User: The target is ribonuclease P protein component 4 from Thermoprotei, a subunit of the enzyme that trims precursor tRNAs.

Target sequence: MPKSKLSVLREIARERIILLYKLAVERARKGDHVLARRYVEIMLKISAKARVKPPRYIRRGYCRSCKIPLIPGVTSRVRVRSKGSVTRVVVSCLACGWMRRYVVKT

Starting nanobody: DVQLVESGGGVVQPGGSLRLSCVASGYTFSYLFMGWYRQAPGKEREKVAHIGPGGGTDYADSAKGRFTISRDESKNTVYLQMNSLRPEDTAAYYCRAFDLRARRAYWGQGTLVTVSS

Modelled complex:
């Protein structure tokens, strides 16, 4: 298929989004929360400007409140509750207290 | 997909001890929230213990003080140390993994624990 100039620009933006998230996670694992948040913020600006949605694991992978990367056991606390056939997960941001709940698919 | 292989089950006398192991493969272990569940004949499967990335634990009331869950990141393994075993602990024990990135859960095949004289 032929690629438009806009399609190529969007591919580049997607690659940059993935790289910036990876860098944010690396900084967050080392405790550099300021730089980690900055990488996520730049990533989000690129996403908005290029109108490119980040991959789902990235959209799920940062705190919507304070923009820190959510790394289980490092920057977030995870709790799991299973009752009958239903399993719920609660993710809490350890930096700012923001939390998200979801149901786990089997 | 995550694959879970349990081992360590067997027959033990009341008051005895067993250590269950569950090796996880096919994914990054640091994104797995791990647990042990059990199912006695005729009963629903129930949580025994959970352990998250970073080591935080949570136990069912029936396991507190007797069972210890732990994880070894270098071996991609979760353990359940079971002490002071009672006949009511007799069950199939299942390892479970919650893939926190994919938001999916997986079961192992189970290992049988029988507590009997």
């Amino acid at each position: 298929m032929p690629k438009s100039k806009l399609s190529v620009l969007r591919e580049i933006a997607r690659e940059r989004i993935i790289l910036l998230y990876k860098l944010a996670v690396e900084r967050a694992r080392k405790g550099d929360h300021v730089l980690a948040r900055r990488y996520v913020e730049i990533m989000l600006k690129i996403s908005a400007k290029a109108r490119v949605k980040p991959p789902r694991y990235i959209r799920r992978g940062y705190c919507r409140s304070c923009k820190i990367p959510l790394i289980p056991g490092v920057t977030s606390r995870v709790r799991v509750r299973s009752k009958g056939s239903v399993t719920r997960v609660v993710v809490s941001c350890l930096a700012c207290g923001w939390m998200r709940r979801y149901v786990v698919k089997t | 997909d995550v694959q879970l292989v349990e081992s360590g089950g067997g027959v033990v006398q009341p008051g005895g001890s067993l250590r269950l192991s569950c090796v996880a493969s096919g994914y990054t272990f640091s994104y797995l929230f791990m647990g042990w569940y059990r199912q006695a004949p005729g009963k629903e499967r129930e949580k025994v213990a959970h352990i998250g990335p970073g080591g935080g634990t949570d136990y069912a009331d029936s396991a507190k003080g007797r069972f210890t869950i732990s994880r070894d990141e270098s071996k991609n393994t979760v353990y359940l140390q079971m002490n002071s075993l009672r006949p009511e602990d007799t069950a199939a024990y299942y390892c479970r993994a919650f893939d926190l990135r994919a938001r999916r859960a997986y079961w192992g095949q189970g290992t049988l624990v029988t507590v009997s004289s």

Where is the site?

Advisor: It spans target strands carrying Val78, Val80, Ser82, Thr87 and Tyr102 to Lys105, plus loop residue Pro72 and helical Tyr57 and Arg60. Numbering is sequential along each chain and follows no antibody scheme. All structures and binding outcomes here are computed rather than measured.

User: In the binder's CDR3, Leu100 rests on target Pro72 and Val78, and Arg101 on target Tyr57. Does p.Leu100Ile with p.Arg101Ser reduce the hold?

Advisor: Yes, the predicted hold is greatly reduced. Those contacts persist, and the new serine's backbone hydrogen-bonds to target Arg60, so the contacts do not explain the loss.

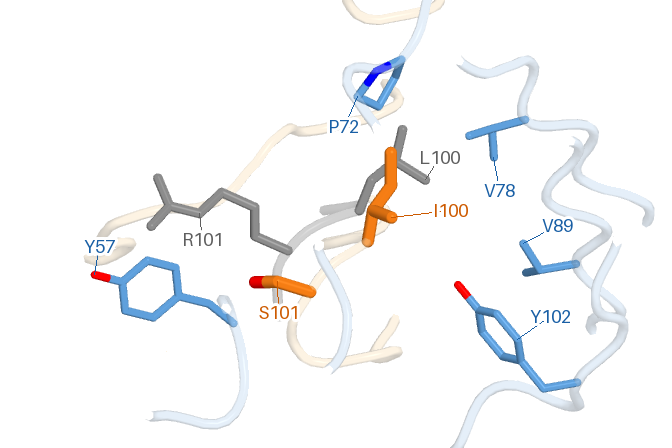
Changes p.Leu100Ile and p.Arg101Ser, with old side chains gray, new ones orange, and target residues including Tyr57, Pro72 and Val78 blue. Here and below, any dashes link polar atoms that lie close in one sampled model; the text follows the consensus of the predictions, so the two can differ.

User: CDR3 Arg103 lies against target Arg60 and Tyr102 and forms a backbone hydrogen bond with target Lys105. With p.Arg103Ser, would the binder hold more firmly?

Advisor: No, far less firmly by prediction, and no reliable pose emerges. Serine removes a positive charge near target Arg60 and Arg100, but probably sacrifices too much packing. The starting design remains the current lead.

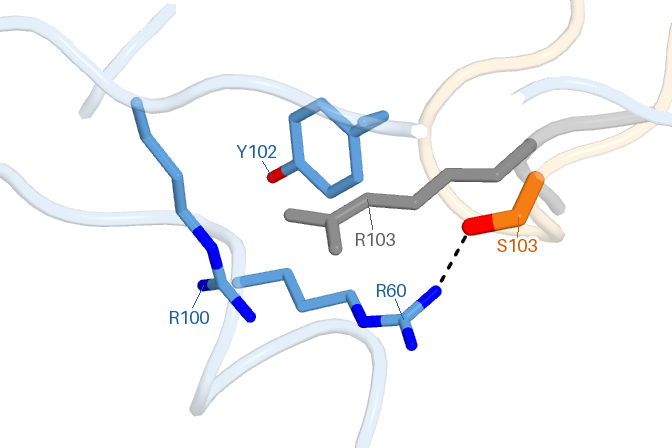
Change p.Arg103Ser with target Arg60, Arg100 and Tyr102.

User: CDR3 Phe98 covers target Val80, Thr87 and Val104. What is the verdict on p.Phe98Val together with p.Arg103Ile, beside target Arg60?

Advisor: Favourable; predicted binding goes up, and this mutant becomes the current lead. Binder Val98 keeps only target Val80, while binder Ile103 meets target Arg60, Tyr102 and Val104 without the backbone bond. Removing charge repulsion while keeping bulk may help, though neither change is isolated.

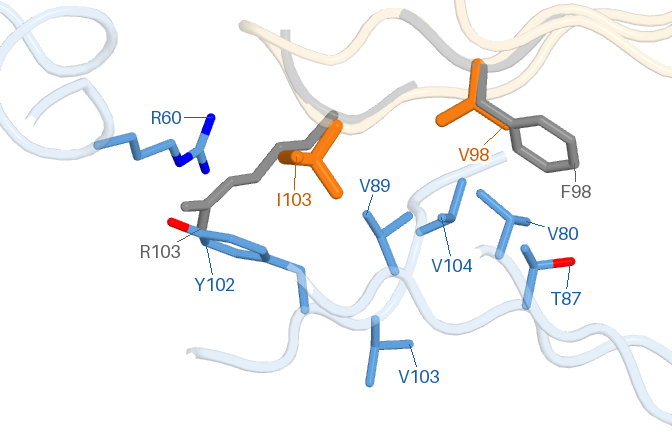
Changes p.Phe98Val and p.Arg103Ile with target Arg60, Val80, Tyr102 and Val104.

User: True or false: p.Ile103Phe, replacing that isoleucine against target Arg60, Tyr102 and Val104, would outperform the current lead.

Advisor: True, it is predicted to, and it is carried forward. The ring contacts target Arg60, Val89, Val91 and Tyr102, and the backbone bond to target Lys105 returns, although binder Ala102 loses its backbone bond to target Arg60. The larger side chain probably fills this mostly hydrophobic patch better.

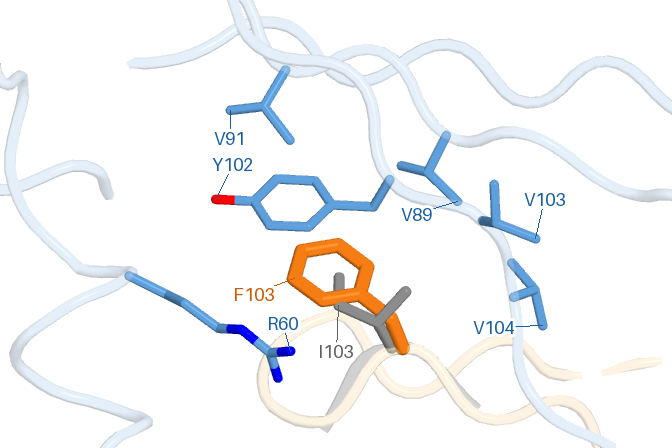
Change p.Ile103Phe with target Arg60, Val89, Val91 and Tyr102.

User: CDR3 Arg104 only grazes target Val104 and Lys105. Does p.Arg104Asp weaken the hold?

Advisor: Yes, the modelled hold is weaker. Aspartate just brushes target Val104. Binder Phe103 gains contact with that valine but loses its bond to target Lys105, suggesting disturbed backbone pairing.

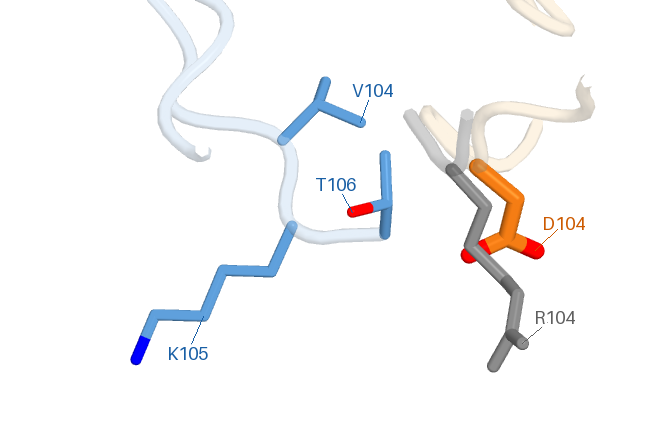
Change p.Arg104Asp with target Val104, Lys105 and Thr106.

User: CDR3 Arg96 hydrogen-bonds to target Ser82 and Thr87 and leans on the latter. Would p.Arg96His give a firmer hold?

Advisor: No, a looser one is predicted. Histidine keeps only the threonine, while binder Tyr37 and Trp107 settle against the serine. Backbone bonds to target Arg60 and Lys105 also disappear. Histidine may be too short to bridge both hydroxyls.

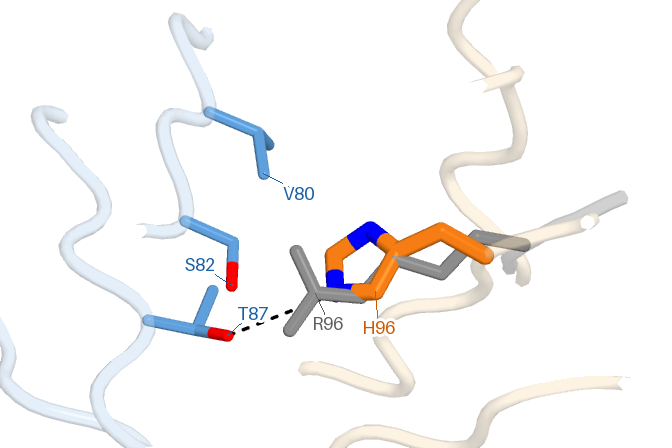
Change p.Arg96His with target Val80, Ser82 and Thr87.

User: CDR3 Ala102 scarcely reaches target Arg60. What verdict would you give p.Ala102Ser?

Advisor: Unfavourable; computed binding goes down. Serine adds a hydroxyl but makes the same marginal contact, leaving no evident cause.

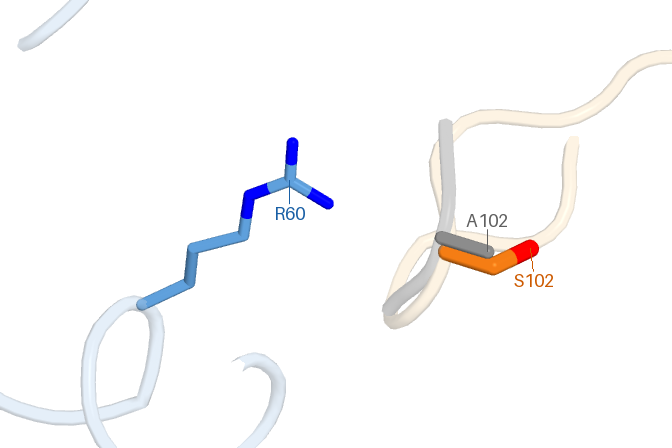
Change p.Ala102Ser with target Arg60.

User: Binder Phe103 sits against target Arg60, Val89, Val91 and Tyr102. True or false: p.Phe103Tyr would beat the current lead.

Advisor: False, the two roughly tie in predicted binding, so phenylalanine stays. Tyrosine preserves the contacts and adds target Val104. The shared ring seems to be what matters, with the hydroxyl tolerated.

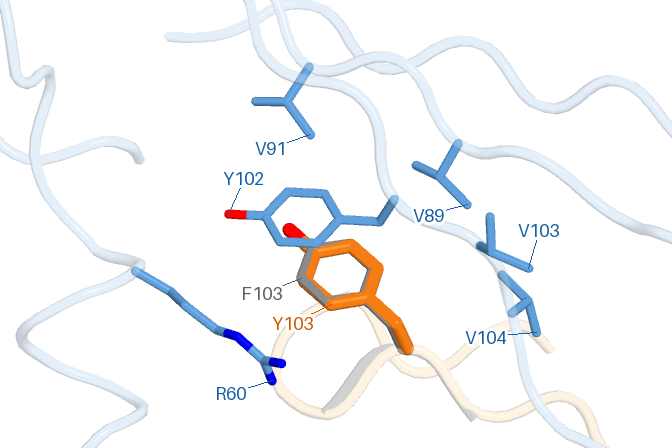
Change p.Phe103Tyr with target Arg60, Val89, Val91, Tyr102 and Val104.

User: Binder Arg101 lies on target Tyr57, and its backbone bonds to target Arg60. Does p.Arg101Asn reduce the hold?

Advisor: Yes, the predicted hold falls sharply. Asparagine hardly reaches either residue, though binder Tyr31 gains a hydrogen bond to target Arg29. Arginine's long, cationic side chain probably suits the tyrosine ring better than a short polar one.

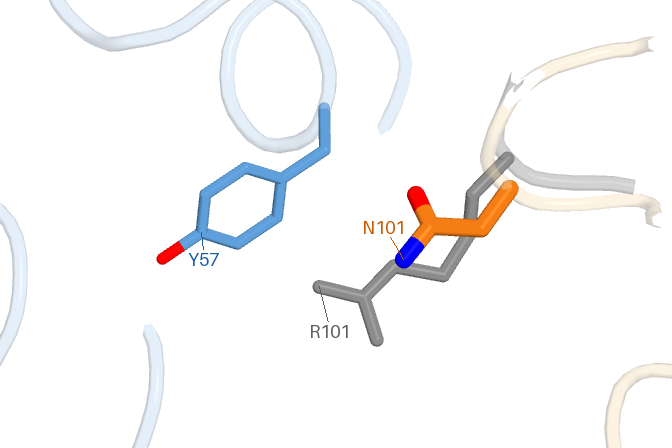
Change p.Arg101Asn with target Tyr57.

User: CDR1 Phe33 covers target Val78 and Val80, and CDR2 Gly54 skims target Gly73. With p.Phe33Trp and p.Gly54Tyr, would the binder hold more firmly?

Advisor: No, much less firmly, as modelled. The tyrosine hydrogen-bonds to target Arg29 and lies along target Pro72 to Val74, but the tryptophan loses target Val78. Binder Tyr31 leaves target Pro72, and the bond to target Arg60 breaks. Either bulky replacement could be unsettling its neighbours.

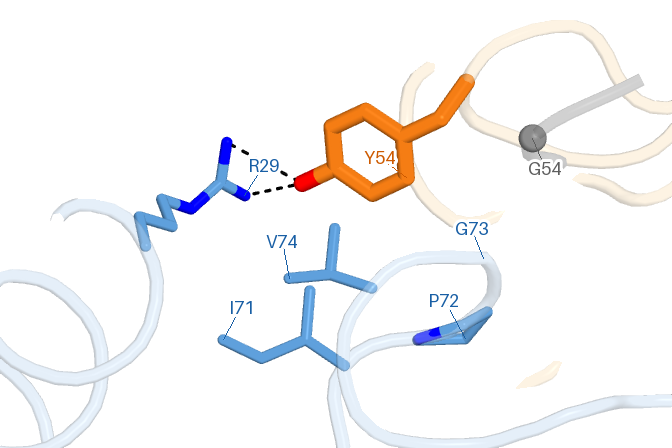
Change p.Gly54Tyr with target Arg29, Pro72, Gly73 and Val74.

User: What is the verdict on p.Phe33Met alone, replacing the ring on those two target valines?

Advisor: Strongly unfavourable; predicted binding drops steeply. Methionine touches both valines and target Arg79, but binder Arg96 loses its bond to target Ser82. A flexible chain may seat this region less well than phenylalanine's shape does.

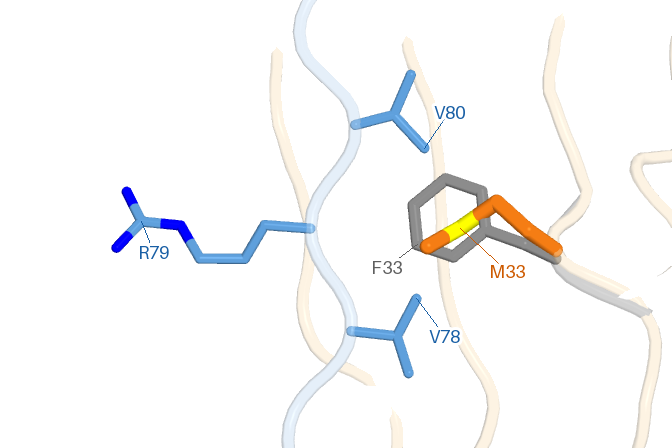
Change p.Phe33Met with target Val78, Arg79 and Val80.

User: In the current lead, Val98 only brushes target Val89 and Val104, while Phe103 fills the patch by target Tyr102. True or false: p.Val98Met with p.Phe103Glu would do better.

Advisor: False, it is expected to do far worse, and it cannot be placed reliably. A carboxylate against valines is plausibly costly, even near target Arg60, but the methionine may contribute.

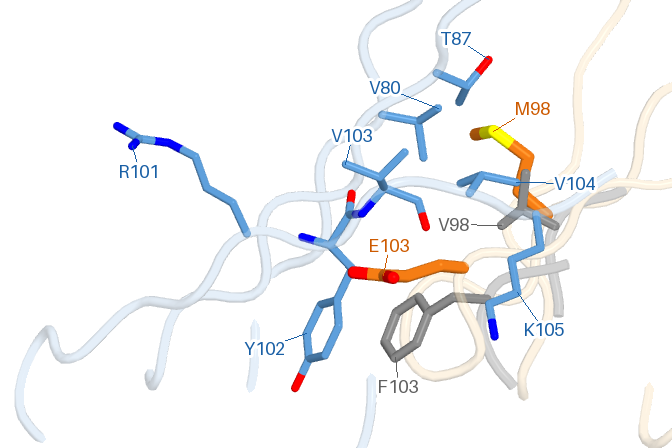
Changes p.Val98Met and p.Phe103Glu laid onto the earlier design's pose, with target Val80, Thr87, Tyr102 and Val104.

User: CDR1 Ser30 grazes target Arg29 and Pro72, and binder Phe33 rests on target Val78 and Val80. Does p.Ser30Leu with p.Phe33Ala loosen the hold?

Advisor: Yes, the computed hold is looser. Leucine stays peripheral, alanine scarcely reaches target Val80, and the bond to target Ser82 and packing against target Val91 are lost. Removing the ring may be responsible, though the contacts do not explain why this pair suffers less than p.Phe33Met.

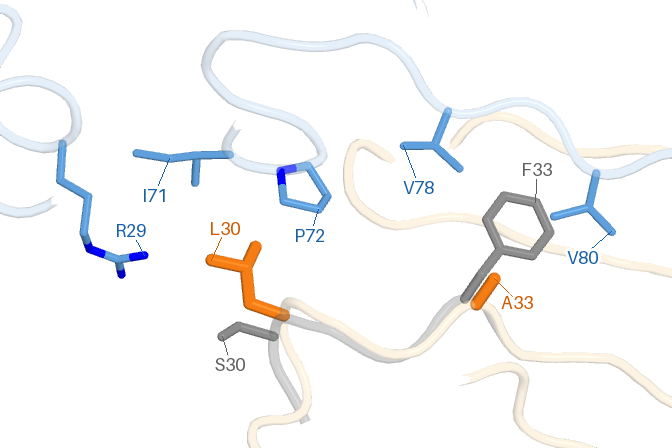
Changes p.Ser30Leu and p.Phe33Ala with target Arg29, Pro72, Val78 and Val80.

User: Would the binder hold more firmly with p.Phe103Ser, replacing the ring against target Arg60, Val89, Val91 and Tyr102?

Advisor: No, far less firmly by prediction, with no dependable pose. Again, serine is probably too small and polar for this patch.

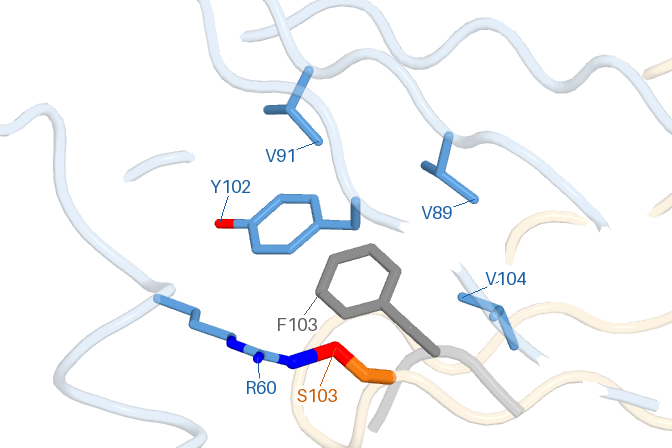
Change p.Phe103Ser with target Arg60, Val89, Val91 and Tyr102.

User: Binder Arg96 bridges target Ser82 and Thr87, and binder Ala102 skims target Arg60. How would you judge p.Arg96Asn with p.Ala102Tyr?

Advisor: Very unfavourable; modelled binding goes far down. Asparagine merely grazes target Ser82, as tyrosine does target Arg56. The binder shifts: its Tyr37 bonds to the backbone of target Ser82, and its Phe33 replaces Tyr31 and Leu100 on target Pro72. The lost bridge may matter, but the two changes cannot be separated.

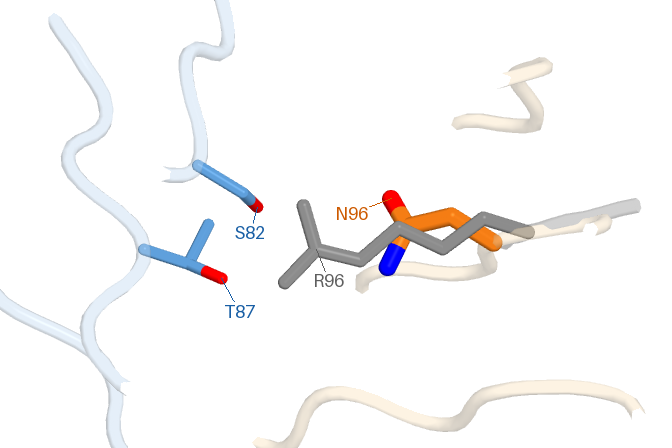
Change p.Arg96Asn with target Ser82 and Thr87.

User: CDR2 His50 contacts target Val80, and binder Phe103 covers target Val89 and Val91. True or false: p.His50Leu with p.Phe103Met would outperform the current lead.

Advisor: False, it is predicted to fall far short. With no trustworthy pose, neither change can be singled out, but hydrophobicity alone appears insufficient.

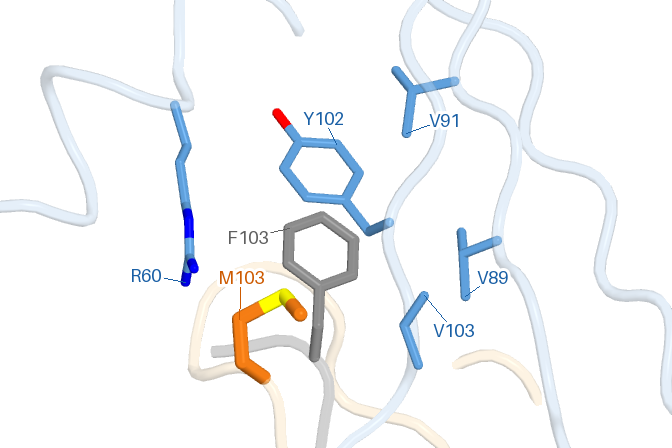
Change p.Phe103Met laid onto the earlier design's pose, with target Arg60, Val89, Val91 and Tyr102.

User: Does p.Arg96Gln, at the bridge between target Ser82 and Thr87, reduce the hold?

Advisor: Yes, the predicted hold is reduced. Glutamine keeps both hydrogen bonds, but the binder shifts, taking its Phe33 off target Val80 and its Tyr31 and Leu100 off target Pro72. Arginine's length may allow those bonds without sacrificing packing elsewhere.

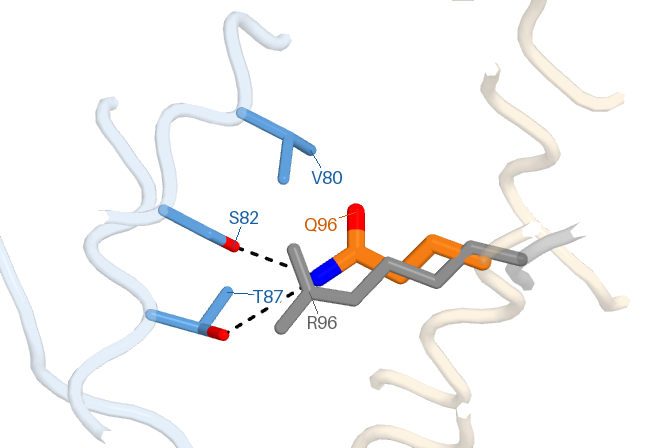
Change p.Arg96Gln with target Val80, Ser82 and Thr87.

User: Which design comes out best overall?

Advisor: The mutant carrying p.Phe98Val and p.Arg103Phe relative to the start. It is predicted to bind better than the starting nanobody, and its interface is modelled with confidence.

Its sequence: DVQLVESGGGVVQPGGSLRLSCVASGYTFSYLFMGWYRQAPGKEREKVAHIGPGGGTDYADSAKGRFTISRDESKNTVYLQMNSLRPEDTAAYYCRAVDLRAFRAYWGQGTLVTVSS

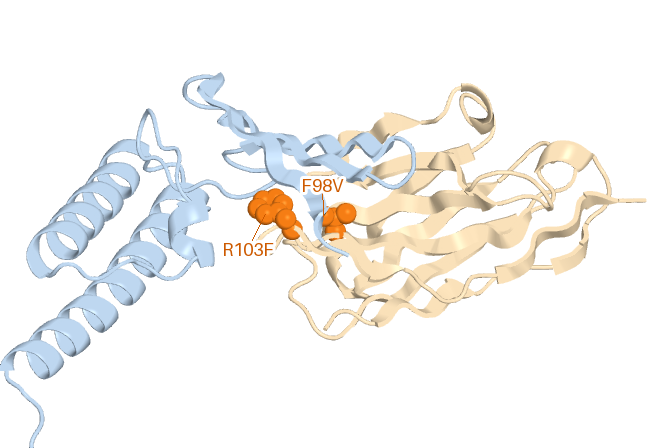
The whole final complex, target pale blue and binder pale orange, with side chains that differ from the start as orange spheres.

User: What does this target want from a binder?

Advisor: The predictions favour phenylalanine or tyrosine at binder position 103, against target Arg60, Val89, Val91 and Tyr102, with the backbones of binder residues 103 and 105 bonded to target Lys105. They favour long arginines at binder position 96, bridging target Ser82 and Thr87, and at 101, lying on target Tyr57. Binder Phe33 and His50 cover target Val80, while binder Tyr31, Pro53 and Leu100 gather around target Pro72. Valine suffices at binder position 98, though its own effect is unknown.

In the binder, the predictions argue against serine at 103, shorter side chains at 96 or 101, and replacing Phe33. Even its lightly engaged Ala102 and Arg104 deserve caution, and extra contacts alone do not ensure better predicted binding.